# Mutating an antibody Fv against a Bacteroidia DUF3244 protein

The starting design is an antibody Fv that sits across a loop and several strands of its target, a DUF3244 domain-containing protein from Bacteroidia. However plausible they look, all structures and binding effects here are computed, not measured.

Target: MKSFLLCLVFILSGLGAYAHPPKSVELSYDADKGELNISVVHPVKDVKIHYIKDVIISLNGEEKELIKYEKQSDSETFSFTYQIAGLKGGDVINVVADCNKFGKRSAELVID

Starting design: VH: EVQLLESGGGLVQPGGSLRLSCAASGFDISKSGSSWVRQAPGKGLEWVSAISSDGSDIYYADSVKGRFTISRDNSKNTLYLQMNSLRAEDTAVYYCAKSYGVNYYWGQGTLVTVSS VL: DIQMTQSPSSLSASVGDRVTITCRASQSDNLQLNWYQQKPGKAPKLLIYAASILLSGVPSRFSGSGSGTDFTLTISSLQPEDFATYYCQQDVDSYPMTFGQGTKVEIK

Co-folded model of the target and the binder:
């Protein structure tokens, strides 16, 4: 059976205003590739001064990875792929994105 | 080990001034936002003020605007709260709180008593 | 302007009871929702972040759930050391630490 995108989207607010907590965190999982796609809407003026500094990935309540950044790859949406194979139906991924100025935002994805 | 140590509390008359300090160790205060949170005796937690990691964004609760000033000295790894024109309703334990990872780290608190 | 309302403001329960505390945000913005425990004379201590994730070292009898505007803290089997006041907290754009009014849990 092919993997399909399971999207729990917590969307919301207007784009174009600079944010201290990220506006949203969007998650999807490609089981065939074992890839977690993470997309953080975080509008900023200067990606080297205002950016997502940490992304924390947890599986079933246990922290798996803390990824640090010193700039944002895009001034509107910061996106990347995290390799995590072998997830099963019912597994719960939680991702926290932390702004270098203020504020955090999280999202949860239940696999399958 | 991450620690926050508040100091500078005490007894002061209405209209007086105090300066609170929060010394950090085990992390760099310039890497994330910092807050002052207070708790009046027998009451809940009340956020007072915050300063962003780069100092460019500073916020105050309406109850303290114009009287309190948040600042920091990165070379001393220390957060400050200058409190002027103190009132009886400012009587509280004052905590500094700082985001680090997923956690907020808190100091032990310093008591400010405003009484004639 | 986001406000956080906890219910109940206090409760009494026996050791072993299941305790549920609710937190309602005045609007949904998907900010990180935290739960804190505070014992008398001590600073608040983070228990749960992102609505449902236990901080390392927090006993498994604590759990959190909810999304949007409605959040719940549950203690599955109350212990004597759980006598405390509990606060929900949500970061907001202009005020990084907005707290609920607290729920005092008393042991019968």
């Amino acid at each position: 059976m092919k993997s399909f995108l399971l999207c729990l989207v917590f969307i919301l607010s207007g784009l174009g205003a600079y944010a201290h907590p990220p506006k949203s965190v969007e998650l999807s999982y490609d089981a065939d590739k074992g890839e977690l796609n993470i997309s953080v809407v975080h509008p900023v003026k200067d990606v080297k001064i205002h950016y997502i500094k940490d992304v924390i990935i947890s599986l079933n309540g246990e922290e798996k990875e803390l990824i640090k950044y010193e700039k944002q790859s895009d001034s509107e949406t910061f996106s990347f792929t995290y390799q995590i194979a072998g997830l099963k139906g019912g597994d719960v991924i939680n991702v926290v994105a932390d702004c270098n100025k203020f504020g955090k935002r999280s999202a949860e994805l239940v696999i399958d | 080990e991450v620690q926050l140590l508040e100091s500078g509390g005490g007894l002061v008359q209405p209209g007086g001034s105090l300066r609170l300090s929060c010394a950090a160790s085990g992390f760099d205060i310039s890497k994330s936002g910092s807050s002052w949170v207070r708790q009046a005796p027998g009451k809940g937690l009340e956020w007072v003020s915050a300063i962003s990691s780069d100092g460019s964004d500073i916020y105050y609760a309406d109850s303290v605007k114009g009287r309190f000033t948040i600042s920091r000295d990165n070379s001393k790894n220390t957060l400050y709260l200058q409190m002027n024109s103190l009132r009886a309703e400012d009587t509280a334990v004052y905590y500094c709180a700082k985001s680090y990872g997923v956690n907020y780290y808190w100091g032990q608190g310093t008591l400010v008593t405003v009484s004639s | 302007d986001i406000q956080m309302t906890q219910s109940p403001s206090s409760l009494s329960a026996s050791v072993g009871d299941r305790v549920t505390i609710t937190c309602r945000a005045s609007q949904s913005d998907n900010l990180q929702l935290n739960w804190y425990q505070q014992k008398p004379g001590k600073a608040p201590k983070l228990l749960i972040y992102a609505a449902s994730i236990l901080l390392s070292g927090v006993p498994s009898r604590f759990s959190g759930s909810g999304s949007g505007t409605d959040f719940t803290l549950t203690i599955s089997s109350l212990q004597p050391e759980d006598f405390a006041t509990y606060y929900c907290q949500q970061d907001v754009d202009s005020y990084p630490m907005t707290f609920g009014q607290g729920t005092k849990v008393e042991i019968k």

Numbering is sequential along each chain, not by an antibody scheme. Heavy-chain Asp54 and Asp57 form salt bridges with target Lys101, while heavy-chain Ala50, Ser52 and Tyr59 surround target Phe102. On the strands, light-chain Gln32 rests against target Lys104, and light-chain Tyr49 against target Val96. This design is the first reference, and a variant replaces the reference only by outranking it.

## Design 1: light-chain p.Gln32Glu

Light-chain p.Gln32Glu is predicted to be very harmful. The glutamine lies against target Lys104, so an acid might seem a natural partner. However, the variant finds no reliable binding position, leaving the cause unclear.

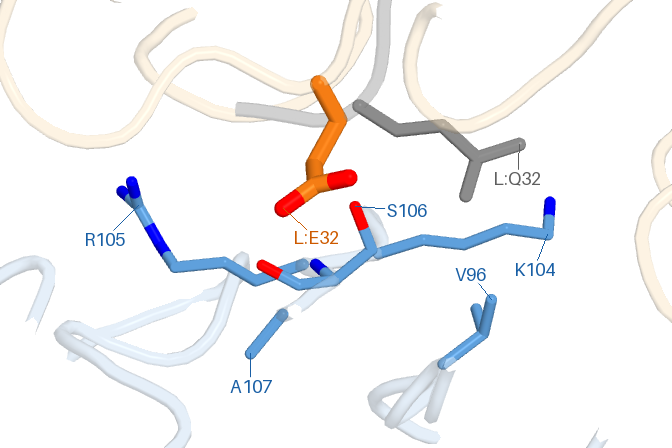
Light-chain p.Gln32Glu overlaid on the reference pose near target Val96, Lys104 and Ser106, with the old side chain gray, the new one orange and target residues blue. Throughout, dashed lines are the polar contacts of just the one model drawn; the text goes by what most predictions agree on, which may be fewer bonds.

## Design 2: light-chain p.Leu54Gln

With light-chain p.Leu54Gln, predicted binding is about the same. The CDR-L2 leucine has no lasting contact, and glutamine only grazes target Gly61. Light-chain Tyr49 gains a hydrogen bond to target Ser58 without evident benefit, and the reference stays.

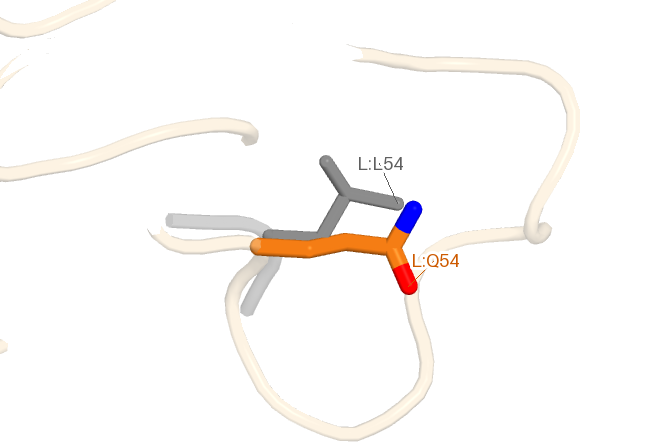
Light-chain p.Leu54Gln, with no target residue near enough to show.

## Design 3: heavy-chain p.Ser52Phe; light-chain p.Tyr49Arg, p.Ser52Glu

Heavy-chain p.Ser52Phe with light-chain p.Tyr49Arg and p.Ser52Glu ranks far lower. In the reference, heavy-chain Ser52 fits against target Lys101 and Phe102, light-chain Tyr49 covers target Val96, and light-chain Ser52 skims target Glu108. Crowding or lost hydrophobic contact could be responsible, but the variant cannot be placed reliably and no mutation is isolated.

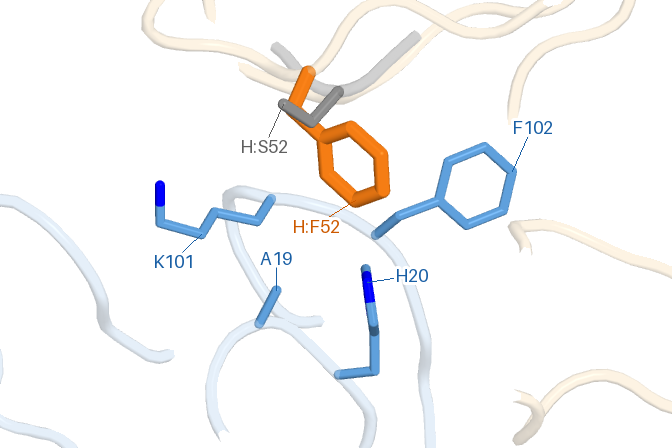
Heavy-chain p.Ser52Phe beside target His20, Lys101 and Phe102.

## Design 4: light-chain p.Asn30Gly

Light-chain p.Asn30Gly is predicted to be harmless, though no improvement, and is not kept. This CDR-L1 position loses its backbone hydrogen bond to target Arg105, while light-chain Asp91 gains contact with target Gly103. The bond seems dispensable or compensated.

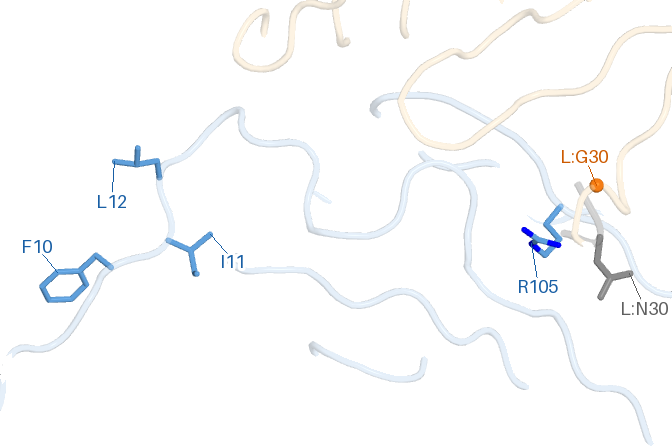
Light-chain p.Asn30Gly with target Phe10, Ile11, Leu12 and Arg105.

## Design 5: heavy-chain p.Ser34Leu, p.Asp57Lys, p.Gly101Phe

Heavy-chain p.Ser34Leu, p.Asp57Lys and p.Gly101Phe are predicted to destabilize the complex greatly. Lysine replaces an aspartate that bonds with target His20 and Lys101, plausibly turning attraction into repulsion. The other mutations add bulk where serine brushes target Phe102 and glycine approaches target Ile56, Asp98 and Lys104. No dependable pose emerges, and the effects cannot be separated.

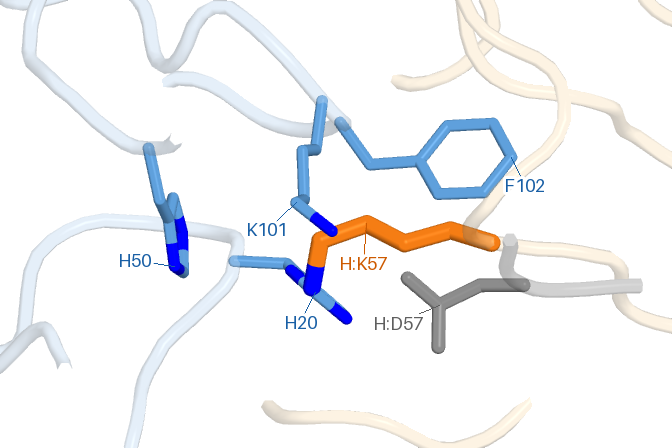
Heavy-chain p.Asp57Lys overlaid on the reference pose near target His20, Lys101 and Phe102.

## Design 6: heavy-chain p.Ser52Asn, p.Asp57Glu; light-chain p.Asn30Gly

The design with heavy-chain p.Ser52Asn and p.Asp57Glu plus light-chain p.Asn30Gly is expected to be a weaker binder. Its placement is uncertain. Since the glycine is neutral alone, suspicion falls on the heavy-chain pair, which lengthens two side chains that touch target Lys101.

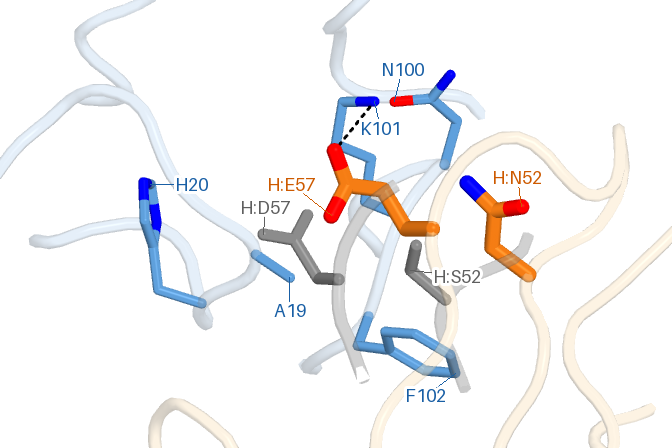
Heavy-chain p.Asp57Glu and p.Ser52Asn near target His20, Lys101 and Phe102.

## Design 7: light-chain p.Leu54Val

Light-chain p.Leu54Val ranks about level with the reference and is not adopted. Neither leucine nor valine holds a contact with the target, which probably explains the indifference.

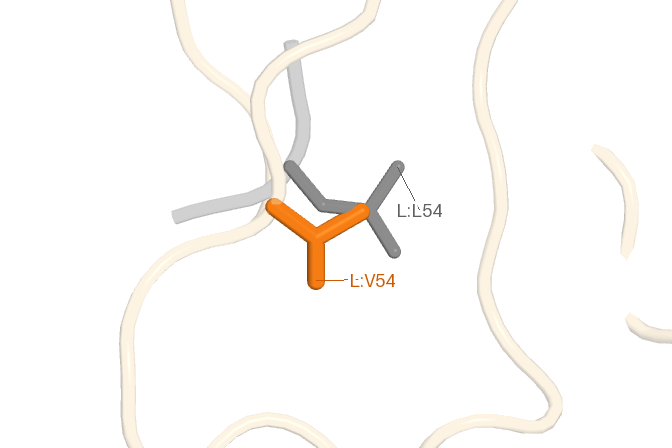
Light-chain p.Leu54Val, with no target residue within drawing range.

## Design 8: heavy-chain p.Ser53Pro

Heavy-chain p.Ser53Pro is predicted to be helpful, and this design becomes the reference. The CDR-H2 serine hydrogen-bonds to the backbone of target Asn100 and Lys101; proline instead lays its ring against both. Proline restricts backbone motion and may hold the loop in a suitable shape. The Fv also shifts, and light-chain Ile53 leaves target Gly61, so the gain may not be purely local.

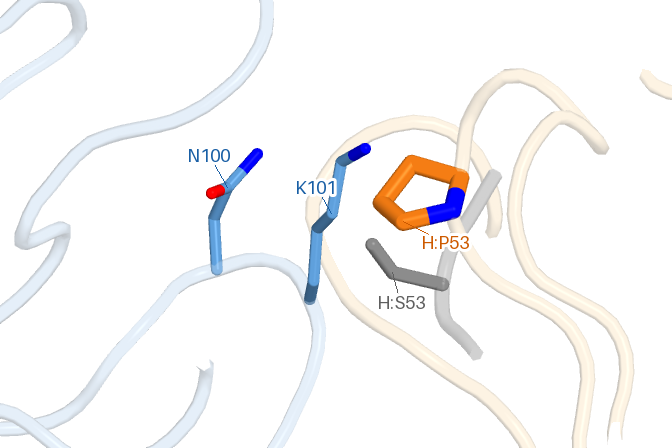
Heavy-chain p.Ser53Pro beside target Asn100 and Lys101.

## Design 9: heavy-chain p.Ser52Asn

Predicted binding is weaker with heavy-chain p.Ser52Asn alone. Serine touches both target Lys101 and Phe102, whereas asparagine keeps only Lys101, and heavy-chain Ser56 loses its hydrogen bond to that lysine. The larger amide appears to fit poorly against this loop.

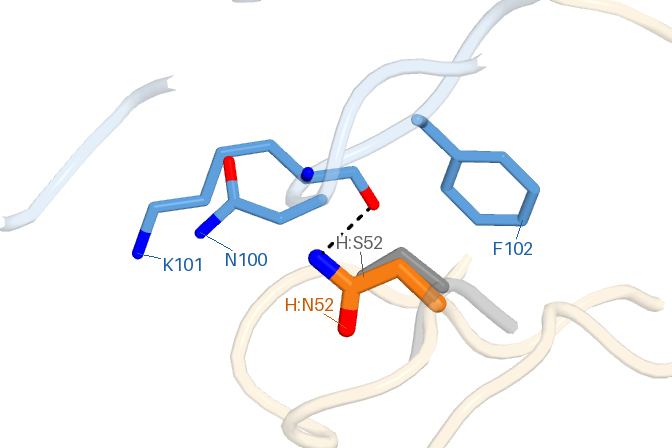
Heavy-chain p.Ser52Asn near target Asn100, Lys101 and Phe102, with the reference binder overlaid on the new pose.

## Design 10: heavy-chain p.Gly33Pro, p.Ser52Asn; light-chain p.Asp29Val, p.Gln32Glu

Combining heavy-chain p.Gly33Pro and p.Ser52Asn with light-chain p.Asp29Val and p.Gln32Glu is predicted to be very harmful. In the current reference, heavy-chain Gly33 grazes target Phe102, light-chain Gln32 grazes target Ser106, and light-chain Asp29 has no stable partner. The variant yields no trustworthy contacts, but its asparagine and glutamate each rank lower alone and probably contribute.

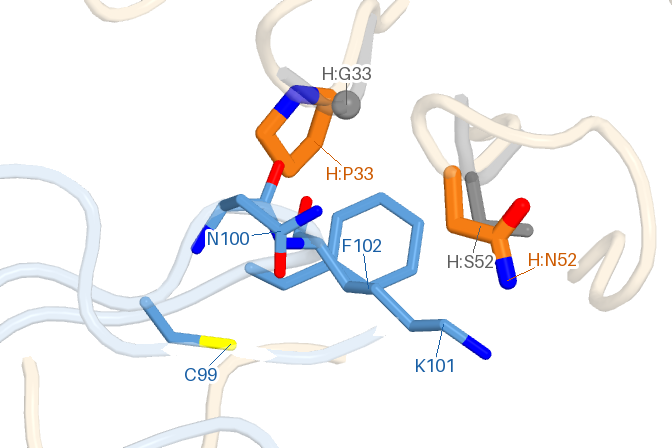
Heavy-chain p.Ser52Asn and p.Gly33Pro overlaid on the reference pose near target Asn100, Lys101 and Phe102.

## Design 11: heavy-chain p.Ser56Asp, p.Tyr100Glu, p.Val102Ala

With heavy-chain p.Ser56Asp, p.Tyr100Glu and p.Val102Ala, the design is expected to be a much stronger binder, and all three enter the reference. In CDR-H3, an unengaged tyrosine gives way to a glutamate that forms a salt bridge with target Lys68. Valine brushes only target Lys104, while alanine also lightly meets Ile56, Glu63 and Leu66. The aspartate gives up serine's hydrogen bond to target Lys101.

Light-chain Tyr49 gains contact with target Ile56, and light-chain Ile53 with target Ser58 and Gly61. Charge pairing and closer seating on the strands may both help, but no single mutation can take the credit.

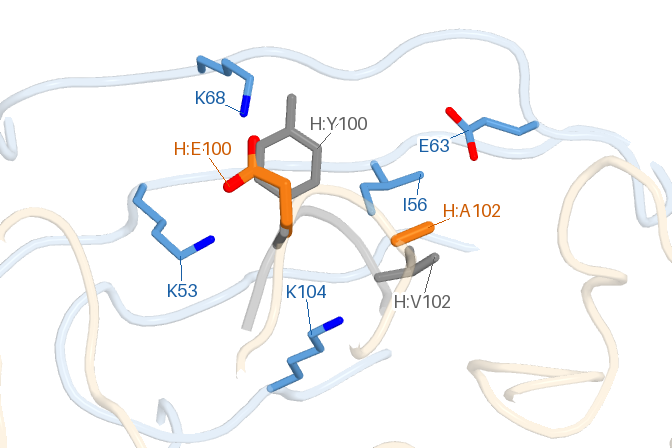
Heavy-chain p.Tyr100Glu and p.Val102Ala with target Ile56, Glu63, Lys68 and Lys104.

## Design 12: heavy-chain p.Asp57Ser; light-chain p.Asn30Arg, p.Tyr49Phe

Heavy-chain p.Asp57Ser with light-chain p.Asn30Arg and p.Tyr49Phe ranks lower. Serine drops the salt bridge to target Lys101, and arginine puts a positive charge beside target Arg105, where asparagine rests in the reference. Phenylalanine still covers target Ile56 and Val96 but lacks the hydroxyl that bonds to Glu63. Any of these could hurt, and new links from light-chain Leu54 to target Gly61 and light-chain Asp93 to target Arg105 apparently fail to compensate.

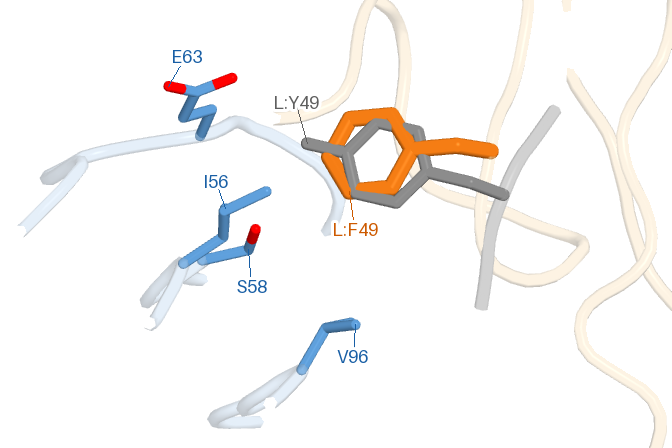
Light-chain p.Tyr49Phe among target Ile56, Ser58, Glu63 and Val96.

## Design 13: light-chain p.Tyr49Met

Light-chain p.Tyr49Met is predicted to destabilize the complex. Methionine at this framework position keeps target Ile56 but loses Val96 and the hydrogen bond to Glu63. Heavy-chain Tyr104 also leaves target Lys104, and light-chain Ile53 leaves target Gly61. Together with design 12, this suggests the site suits a broad ring with a polar tip.

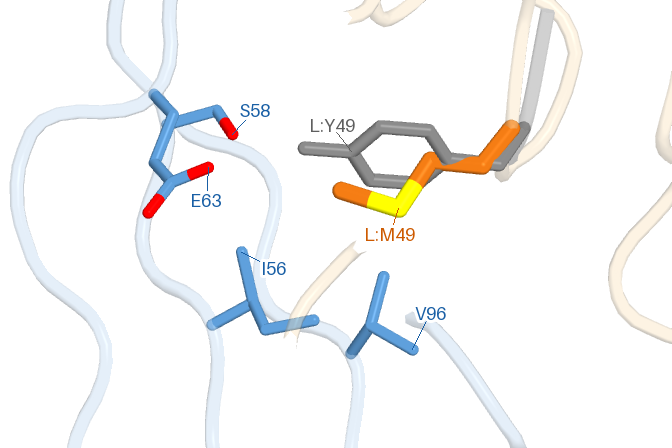
Light-chain p.Tyr49Met among target Ile56, Ser58, Glu63 and Val96.

## Design 14: light-chain p.Asp93Thr

Light-chain p.Asp93Thr leaves predicted binding essentially unchanged, so the reference stands. The CDR-L3 aspartate skims target Pro21, and threonine skims both His20 and Pro21, as befits a peripheral position. A backbone hydrogen bond from light-chain Asp29 to target Arg105 returns without clear effect.

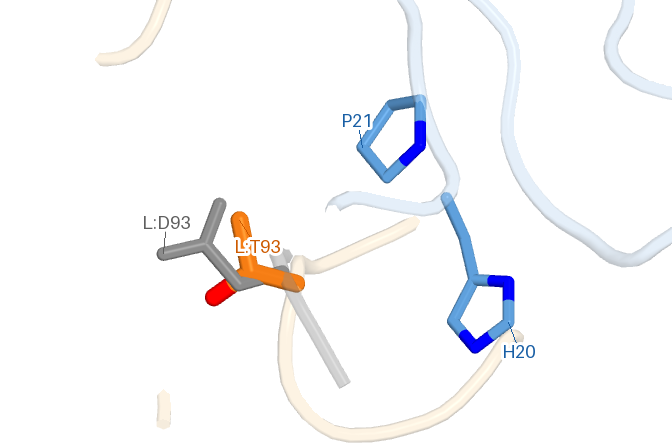
Light-chain p.Asp93Thr near target His20 and Pro21.

## Design 15: heavy-chain p.Ser32Arg, p.Ser52Pro, p.Tyr59Leu, p.Ser99Gly

Predicted binding is weaker with heavy-chain p.Ser32Arg, p.Ser52Pro, p.Tyr59Leu and p.Ser99Gly. Arginine keeps serine's contact with target Lys53 but brings like charges together, and glycine removes hydrogen bonds to target Asp98 and Lys104. Leucine retains target Phe102 but loses His20, while proline preserves contact with Lys101 and Phe102. Repulsion and lost hydrogen bonds are plausible causes, though neither is tested separately.

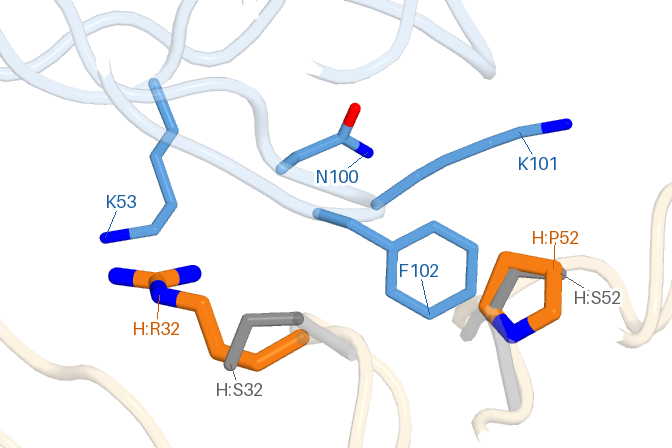
Heavy-chain p.Ser32Arg and p.Ser52Pro near target Lys53, Lys101 and Phe102.

## Design 16: heavy-chain p.Gly33Asp

Heavy-chain p.Gly33Asp is predicted to be harmful. The CDR-H1 glycine makes backbone hydrogen bonds with target Asn100 and Lys101. Aspartate trades them for contact with target Phe102 and sits near Asp98, where repulsion is likely. The salt bridge from heavy-chain Asp57 to target Lys101 also disappears, as do contacts with target Ile49 and Lys53.

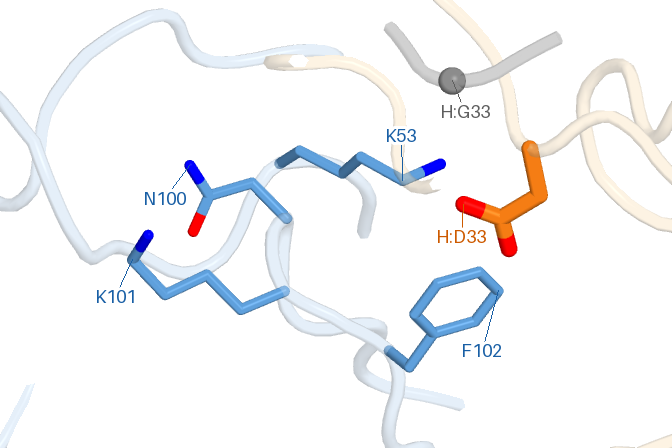
Heavy-chain p.Gly33Asp near target Lys53, Asn100, Lys101 and Phe102.

## Design 17: heavy-chain p.Gly33Asp, p.Asp57Glu; light-chain p.Leu54Arg, p.Pro96Glu

Heavy-chain p.Gly33Asp and p.Asp57Glu with light-chain p.Leu54Arg and p.Pro96Glu are predicted to stabilize the complex, and all four are kept. Where leucine only grazes target Gly61, light-chain Arg54 makes a backbone hydrogen bond to it and a salt bridge to target Glu62. Heavy-chain Glu57 bonds to target His20 and touches Phe102, while heavy-chain Asp56 takes over the salt bridge to target Lys101.

Heavy-chain Asp33 again forfeits glycine's backbone bonds, but now rests on target Lys101 and Phe102 without the close approach to Asp98. Light-chain Glu96 loses proline's contact with target Phe102, which light-chain Ser94 now meets. Because p.Gly33Asp ranks lower alone, its companions seem to offset or remove its cost, though their individual shares are unknown.

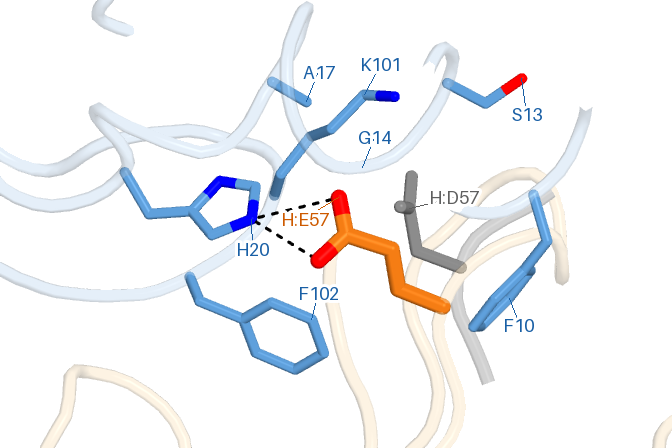
Heavy-chain p.Asp57Glu near target His20, Lys101 and Phe102.

## What the predictions favor

Design 17 is the best overall and ranks far higher than the start, with a confidently modelled interface. It carries heavy-chain p.Gly33Asp, p.Ser53Pro, p.Ser56Asp, p.Asp57Glu, p.Tyr100Glu and p.Val102Ala, plus light-chain p.Leu54Arg and p.Pro96Glu.

Final design: VH: EVQLLESGGGLVQPGGSLRLSCAASGFDISKSDSSWVRQAPGKGLEWVSAISPDGDEIYYADSVKGRFTISRDNSKNTLYLQMNSLRAEDTAVYYCAKSEGANYYWGQGTLVTVSS VL: DIQMTQSPSSLSASVGDRVTITCRASQSDNLQLNWYQQKPGKAPKLLIYAASIRLSGVPSRFSGSGSGTDFTLTISSLQPEDFATYYCQQDVDSYEMTFGQGTKVEIK

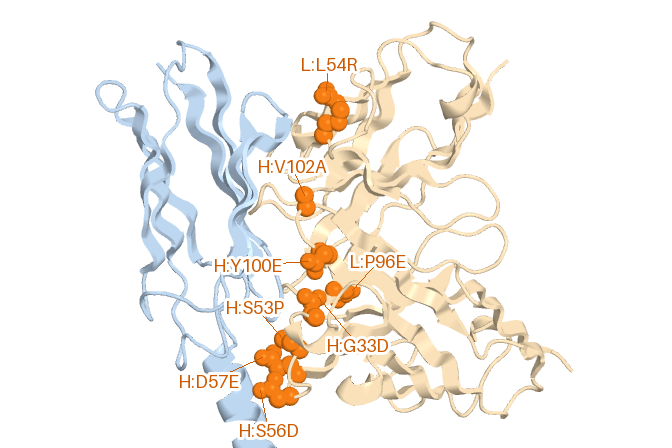
The final complex, with the target pale blue, the binder pale orange and side chains that differ from the start as orange spheres.

Around target Asn100, Lys101 and Phe102, the predictions favor a snug, acidic heavy-chain CDR-H2: a small serine at 52, proline at 53, acids at 54 and 56 for the lysine, and tyrosine at 59 against the phenylalanine. The proline is the only gain traced to a single mutation.

Across the strands, they favor light-chain Tyr49 for target Ile56, Val96 and Glu63, and neutral polar side chains at light-chain 32 and heavy-chain 99 for target Lys104. Complementary charges appear in the higher-ranking combinations, with heavy-chain Glu100 facing target Lys68 and light-chain Arg54 facing target Glu62.

The predictions disfavor enlarging heavy-chain Ser52, replacing light-chain Tyr49, putting glutamate at light-chain 32, or introducing heavy-chain Asp33 alone. More tentatively, since the evidence comes from combined mutations, they argue against positive side chains beside target Lys53, Lys101 and Arg105.